An arginine on one strand of large ribosomal subunit protein bL21 lends a positive charge to a site where leucine, methionine, phenylalanine and isoleucine side chains also lie. This protein is the target, and the design facing it is a helical minibinder of 69 residues.

Target sequence: MYAVFISGGKQYRVVKNQIIRLEKLNSPLGTTIEFDKILMLFDKDSIKIGTPFVEGGTIKAHIQNHGRLKKIKIIKFNRRKHYKKQQGHRQYFTDVKIIDINSIKGEV

Starting binder: SRYLRMLTRRFMRMPDEALANVVRVMAMLKAEGMSNKRIFRLALRIMERAGQQGDFTYENLERLARELQ

Modelled complex:
């Protein structure tokens, strides 16, 4: 079974036991969280399609790591050009491990 | 489950924005009462046609959904 869900305004596709990097979440390291904004659940024999979210669907995930994308080590020989182009350098992320993907209603 | 495997393979290769639009069209079709089986078949046709056109905007996918039904 795998799922498509939304977190932090972005859509992700995940399977059980996958480690995935998401937009920053505020949950502490080592905690287990649940995502309930699930757009689709895919099973070997069926798909559950949300309108817009699958009712009773949950994804459990374990917080593995928090961090910031390491792109601030910049070419220093052109500092003026660098300060003009700094988009996307303060991207924070949270790595989670997908523990479980469940649907209560009509589950398989 | 052949449709499911085919759909899964296509989804795995799609850019996130294109996938989001396909998912949105599938949700629209579901809300209009279309069965899952018909949605899977139609989605595969829509994605093939949109791929040939190079256009995965929601507007184009919705147009294809109406045309290919």
């Amino acid at each position: 079974m795998y799922a498509v869900f939304i977190s932090g305004g972005k859509q992700y596709r995940v399977v059980k036991n996958q480690i995935i990097r998401l937009e920053k979440l505020n949950s502490p390291l080592g905690t287990t969280i649940e995502f309930d904004k699930i757009l689709m659940l895919f099973d070997k024999d069926s798909i559950k399609i949300g309108t817009p979210f699958v009712e009773g669907g949950t994804i459990k995930a374990h917080i593995q790591n928090h961090g910031r994308l390491k792109k601030i080590k910049i070419i220093k020989f052109n500092r003026r050009k660098h300060y003009k182009k700094q988009q996307g350098h303060r991207q924070y992320f949270t790595d989670v491990k997908i523990i479980d993907i469940n649907s209560i209603k009509g589950e398989v | 489950s052949r449709y499911l495997r085919m759909l899964t393979r296509r989804f795995m290769r799609m850019p996130d924005e294109a996938l989001a639009n396909v998912v949105r069209v599938m949700a629209m079709l579901k809300a209009e009462g279309m069965s899952n089986k018909r949605i899977f078949r139609l989605a595969l046709r829509i994605m093939e046609r949109a791929g040939q056109q190079g256009d995965f905007t929601y507007e184009n996918l919705e147009r294809l959904a109406r045309e290919l039904q």

Nothing here is measured in a lab: every structure and outcome is a computer prediction. Each variant makes one replacement in the binder and is compared with the working design, the best so far.

Q: Binder Leu19, in helix 2, rests against target Arg13. Does Leu19 to Ala reduce affinity?

A: No, predicted affinity rises, and Ala19 is kept. It still meets Arg13, while binder Phe11 gains packing against target Val4, Arg13 and Met40. The smaller side chain probably lets that ring settle in.

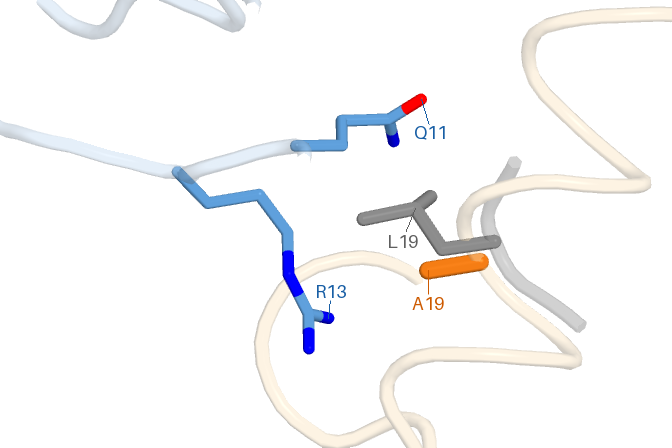
Leu19 to Ala beside target Gln11 and Arg13, with the old side chain gray, the new one orange and target residues blue. Here and below, any dashes link polar atoms that lie close in one sampled model; the text goes by what most predictions agree on, which may be fewer bonds.

Q: Binder Ala27, in helix 2, grazes target Ile49, Gly50 and Thr51. What does Ala27 to Gln do to the interaction?

A: It tightens the modelled interaction and joins the working design. Gln27 hydrogen-bonds to the backbone of target Gly50 and Pro52, apparently securing a loop that alanine's methyl group cannot bond to.

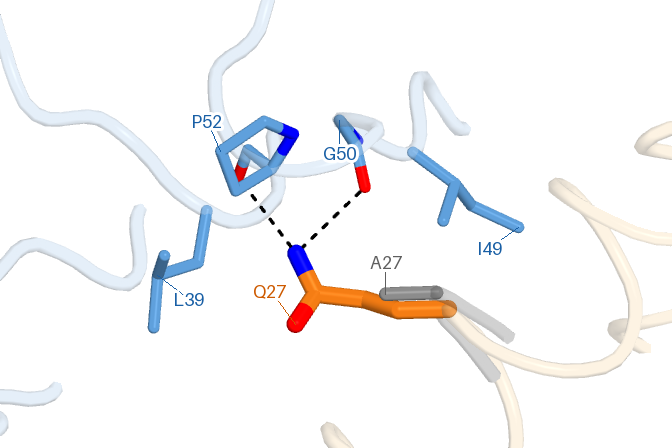
Ala27 to Gln beside target Leu39, Ile49, Gly50 and Pro52.

Q: Binder Ala31, in helix 2, brushes target Thr51. Would Ala31 to Tyr compromise the hold?

A: Unlikely; the predicted hold is about the same, and Ala31 stays. The ring also only brushes Thr51, so its bulk seems to go unused.

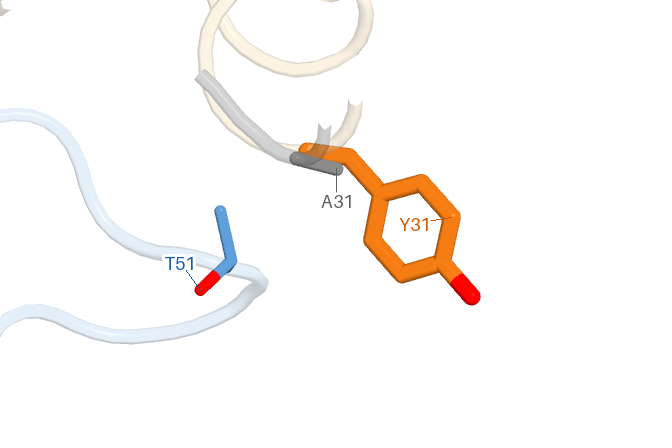
Ala31 to Tyr beside target Thr51.

Q: Binder Phe11, in helix 1, lies against target Val4, Arg13 and Phe42, and its backbone hydrogen-bonds to Arg13. Does Phe11 to Asp make the binder stick better?

A: No, predicted binding is far worse, and the binder cannot be placed reliably. A short, charged side chain presumably cannot replace the ring's nonpolar packing.

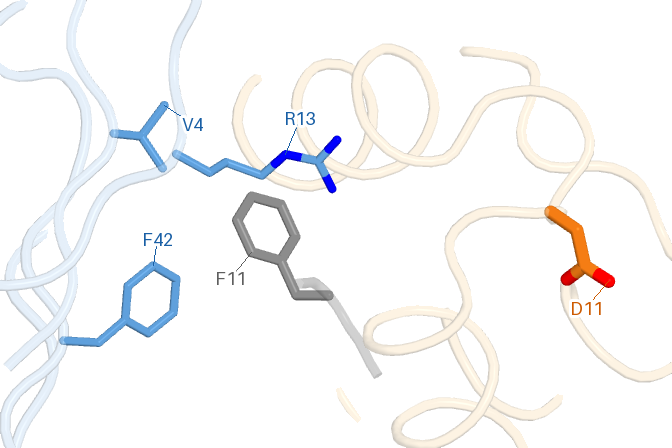
Phe11 to Asp, overlaid on the working design's pose, with target Val4, Arg13 and Phe42.

Q: Binder Pro15, in the loop before helix 2, lightly touches target Arg13. Should Pro15 to Leu be avoided?

A: Yes, computed binding drops sharply. Leu15 only skims target Val4 and Met40. Some contacts form elsewhere, but binder Phe11 loses its Val4 packing and its bond to Arg13. Proline's rigidity may keep this stretch aligned.

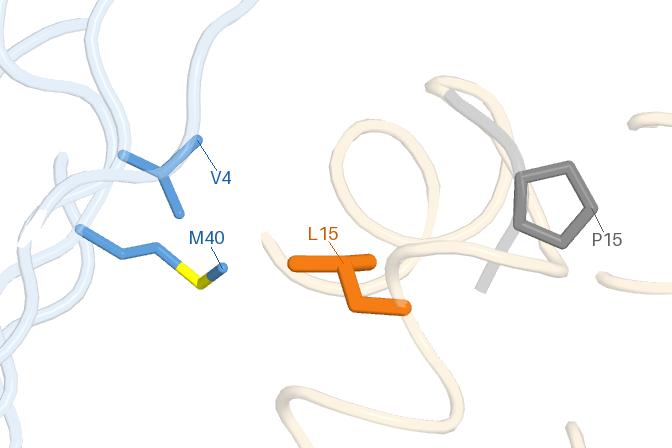
Pro15 to Leu, with the old binder overlaid on the new pose, near target Val4 and Met40.

Q: Binder Ala19 sits against target Arg13. Is Ala19 to Met harmful or helpful?

A: Very harmful, by the prediction. Met19 reaches target Val4 as well as Arg13, but binder Phe11 no longer packs against Arg13. Like leucine, methionine probably crowds the ring.

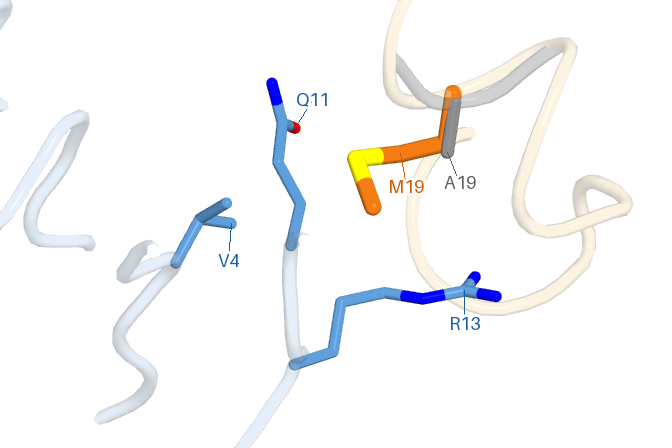
Ala19 to Met beside target Val4, Gln11 and Arg13.

Q: Binder Leu7, in helix 1, just reaches target Phe42 and Ile47. Does Leu7 to Phe lower affinity?

A: No, it raises the expected affinity and is carried forward. Phe7 presses against target Met40 and Phe42, while binder Arg5 gains contact with target Lys44, and binder Thr8 with Phe42. The broader ring seems to cover this hydrophobic patch better.

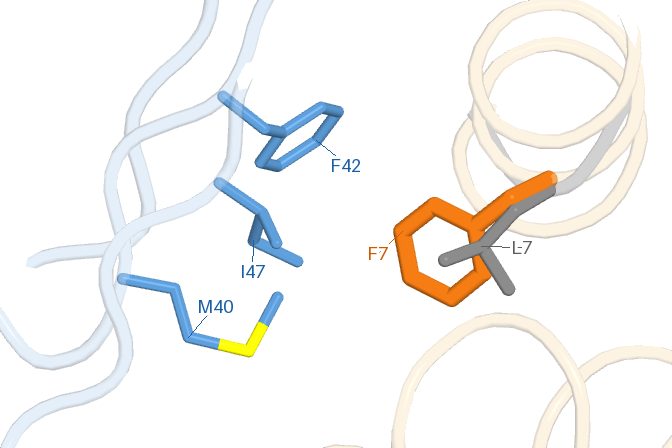
Leu7 to Phe beside target Met40, Phe42 and Ile47.

Q: Binder Met12, in helix 1, leans on target Tyr2 and Arg13. How does Met12 to Gln affect the interaction?

A: It loosens the predicted interaction. Gln12 keeps Tyr2 but loses Arg13, and binder Phe7 parts from target Met40. A polar amide may seat the helix less well than methionine's greasy tip.

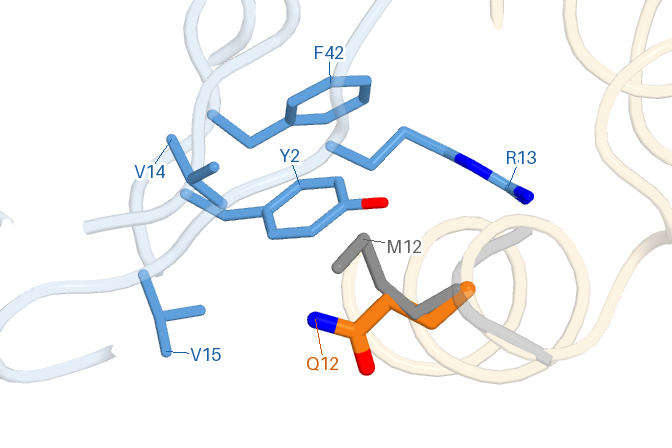
Met12 to Gln among target Tyr2, Arg13, Val14, Val15 and Phe42.

Q: Binder Asp16, in helix 2, forms a salt bridge with target Arg13. Would Asp16 to Tyr weaken the hold?

A: Yes, the modelled hold weakens. Tyr16 lies against target Gln11 and hydrogen-bonds to its backbone, but this apparently cannot repay the loss of the salt bridge and some helix 1 packing.

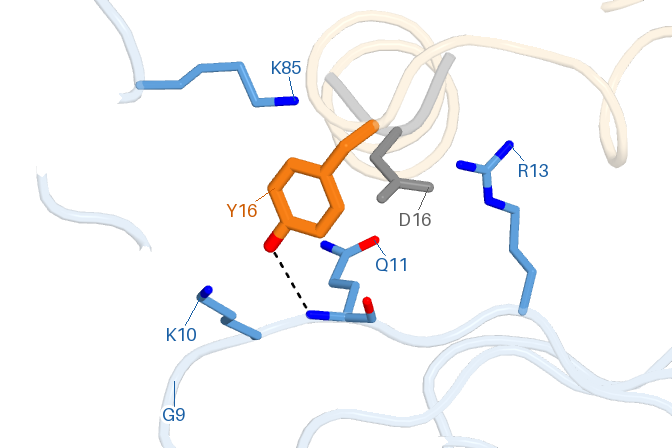
Asp16 to Tyr near target Gly9, Lys10, Gln11 and Arg13.

Q: At that same salt bridge to target Arg13, does Asp16 to Glu improve binding?

A: No, predicted binding worsens. Glu16 keeps the charge yet hardly meets Arg13, and the binder's N-terminal end loses contacts with target Lys44, Asp45 and Ser46. The bridge seems to depend on length as well as charge.

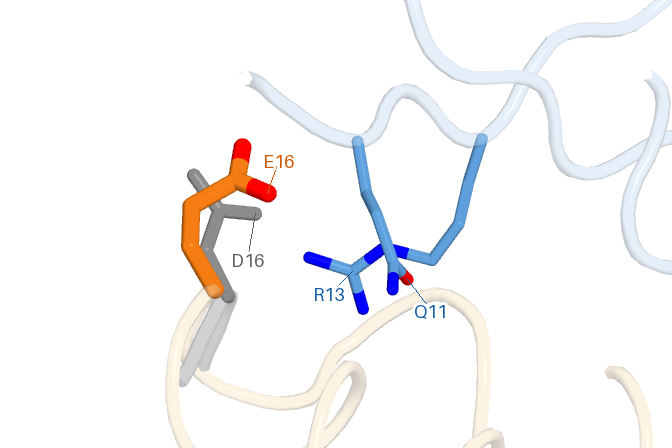
Asp16 to Glu beside target Gln11 and Arg13.

Q: Binder Thr8, in helix 1, contacts target Tyr2 and Phe42. Is Thr8 to Ile one to avoid?

A: Not necessarily; it is computed to be neutral, and Thr8 stays. Ile8 keeps both contacts and adds target Asp43, suggesting that either branched side chain fits.

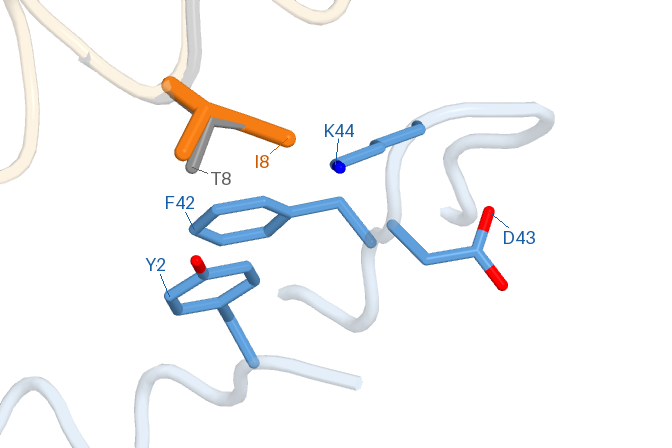
Thr8 to Ile beside target Tyr2, Phe42, Asp43 and Lys44.

Q: Binder Phe7 rests on target Met40 and Phe42. Does Phe7 to Arg harm or help?

A: It greatly harms predicted binding. The binder adopts a different pose, with Arg7 only grazing target His89. The patch that accepts leucine and prefers phenylalanine probably resists burying a charge.

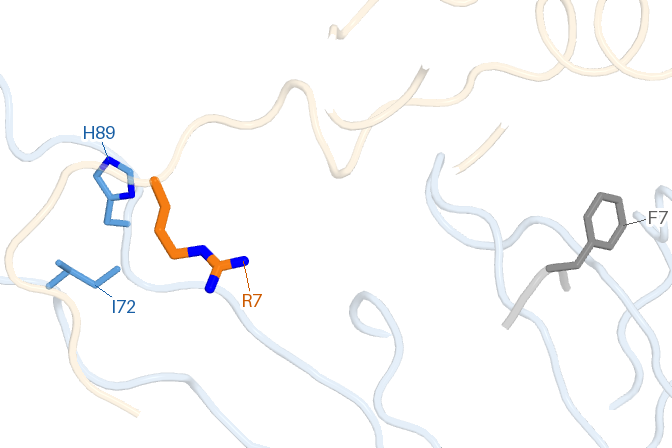
Phe7 to Arg, with the old binder overlaid on the new pose, near target Ile72 and His89.

Q: Binder Tyr3, in helix 1, makes no consistent contact with the target. Does Tyr3 to Asp reduce affinity?

A: No, expected affinity is about level, and Tyr3 stays. Binder Asn36 loses its packing against target Ile47, but Asp3 remains off the interface, which likely explains the tolerance.

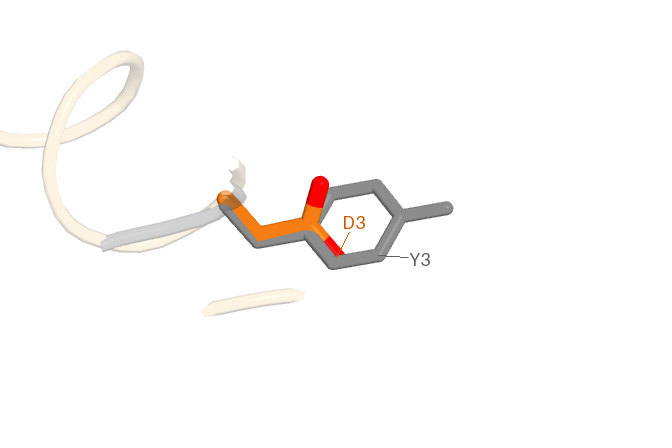
Tyr3 to Asp, with no target residue close enough to draw.

Q: Binder Asn36, in helix 3, touches target Ile47 and hydrogen-bonds to its backbone. What does Asn36 to Tyr do to the interaction?

A: It loosens it in the prediction. Tyr36 lies against target Lys48 and Ile49, but the hydrogen bond disappears, as does the backbone bond between binder Ser1 and target Lys44. A small amide appears better suited to this strand's exposed backbone.

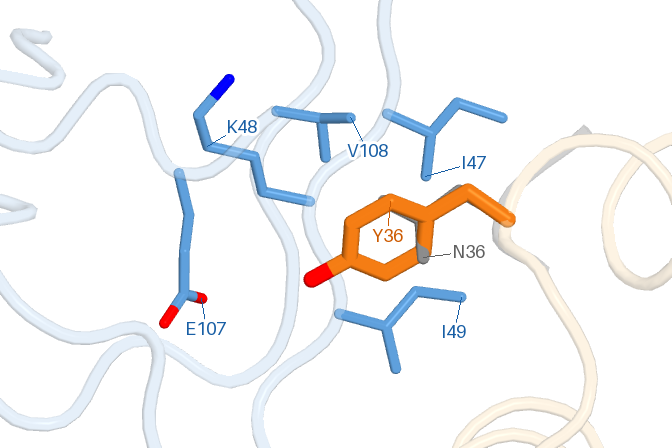
Asn36 to Tyr beside target Ile47, Lys48 and Ile49.

Q: Binder Ala31 only skims target Thr51. Would Ala31 to Leu compromise the hold?

A: Probably not; the computed hold hardly moves, and Ala31 stays. Leu31 does pack against Thr51, but with alanine, tyrosine and leucine faring alike, this position seems peripheral.

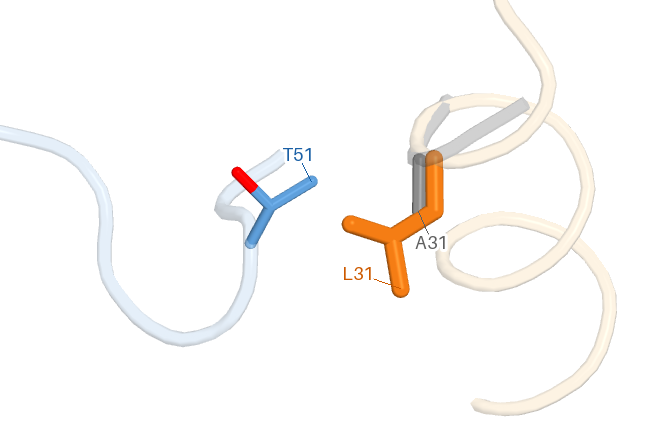
Ala31 to Leu beside target Thr51.

Q: Binder Gln52, in helix 3, has no regular partner on the target. Does Gln52 to Glu make the binder stick better?

A: No, predicted binding remains roughly where it is, and Gln52 stays. Glu52 finds no partner either, so its charge is probably too remote to matter.

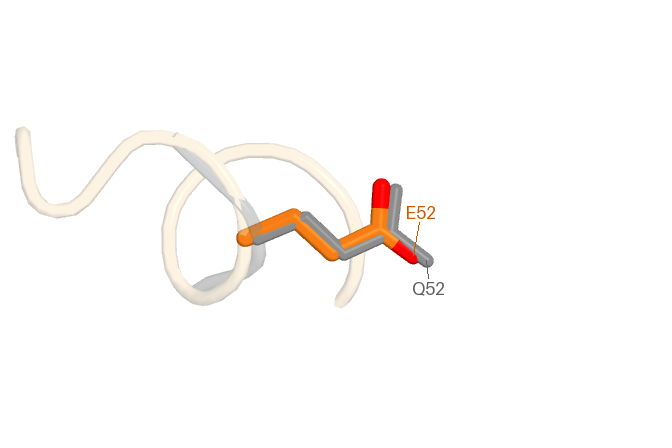
Gln52 to Glu, with no target residue near enough to show.

Q: Binder Arg5, in helix 1, lies alongside target Lys44. Should Arg5 to Gln be avoided?

A: Not necessarily; the modelled effect is neutral, and Arg5 stays. Gln5 makes the same contact, which suggests that charge matters little here.

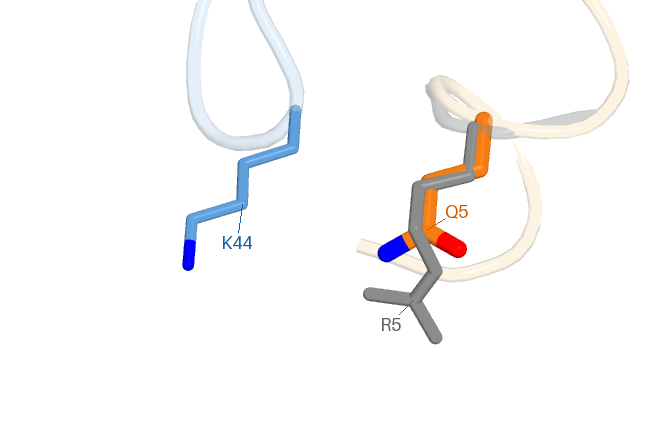
Arg5 to Gln beside target Lys44.

Q: Binder Lys30, in helix 2, rests across target Ile49 and Thr51. Is Lys30 to Leu harmful or helpful?

A: Neither, by the prediction, and Lys30 stays. Leu30 keeps both contacts and adds target Val108. Lysine's hydrocarbon stem may already supply the useful packing.

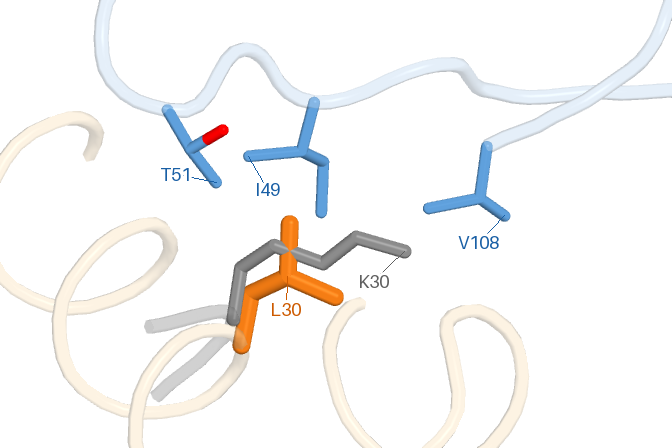
Lys30 to Leu beside target Ile49, Thr51 and Val108.

The best design overall combines Leu7 to Phe, Leu19 to Ala and Ala27 to Gln. Its interface is confidently modelled, and it is predicted to bind far better than the start.

Final binder: SRYLRMFTRRFMRMPDEAAANVVRVMQMLKAEGMSNKRIFRLALRIMERAGQQGDFTYENLERLARELQ

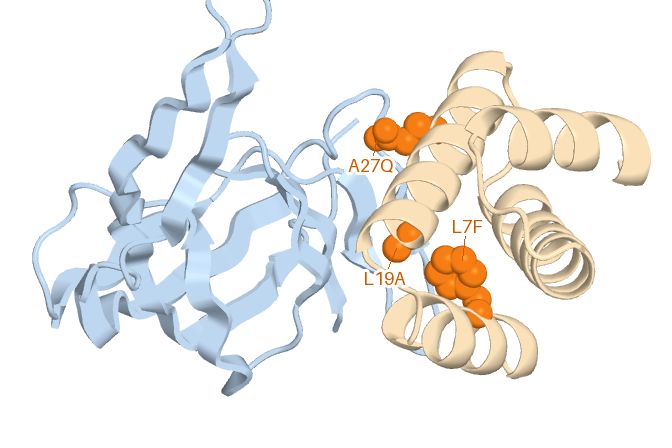
The final complex, with the target pale blue, the binder pale orange and the side chains that differ from the start as orange spheres.

The predictions favor a hydrophobic face on binder helix 1, with phenylalanines at positions 7 and 11 covering target Val4, Arg13, Met40 and Phe42, and methionine at 12 against Tyr2 and Arg13. Around that arginine, they prefer a binder with proline at 15, a short acid at 16 and a small side chain at 19. Where the target offers backbone, at Ile47, Gly50 and Pro52, they favor the amides of binder Asn36 and Gln27. Binder Leu4, Val23, Met26, Ile39 and Phe40 add nonpolar packing, though no variant tests them.

Binder positions 3, 5, 8, 30, 31 and 52 tolerate the replacements tried, and an extra contact alone is no promise of better predicted binding. The predictions disfavor charge at 7 or 11, bulk at 19, a polar amide at 12, leucine in place of Pro15, and giving up the salt bridge at 16 or the hydrogen bond at 36.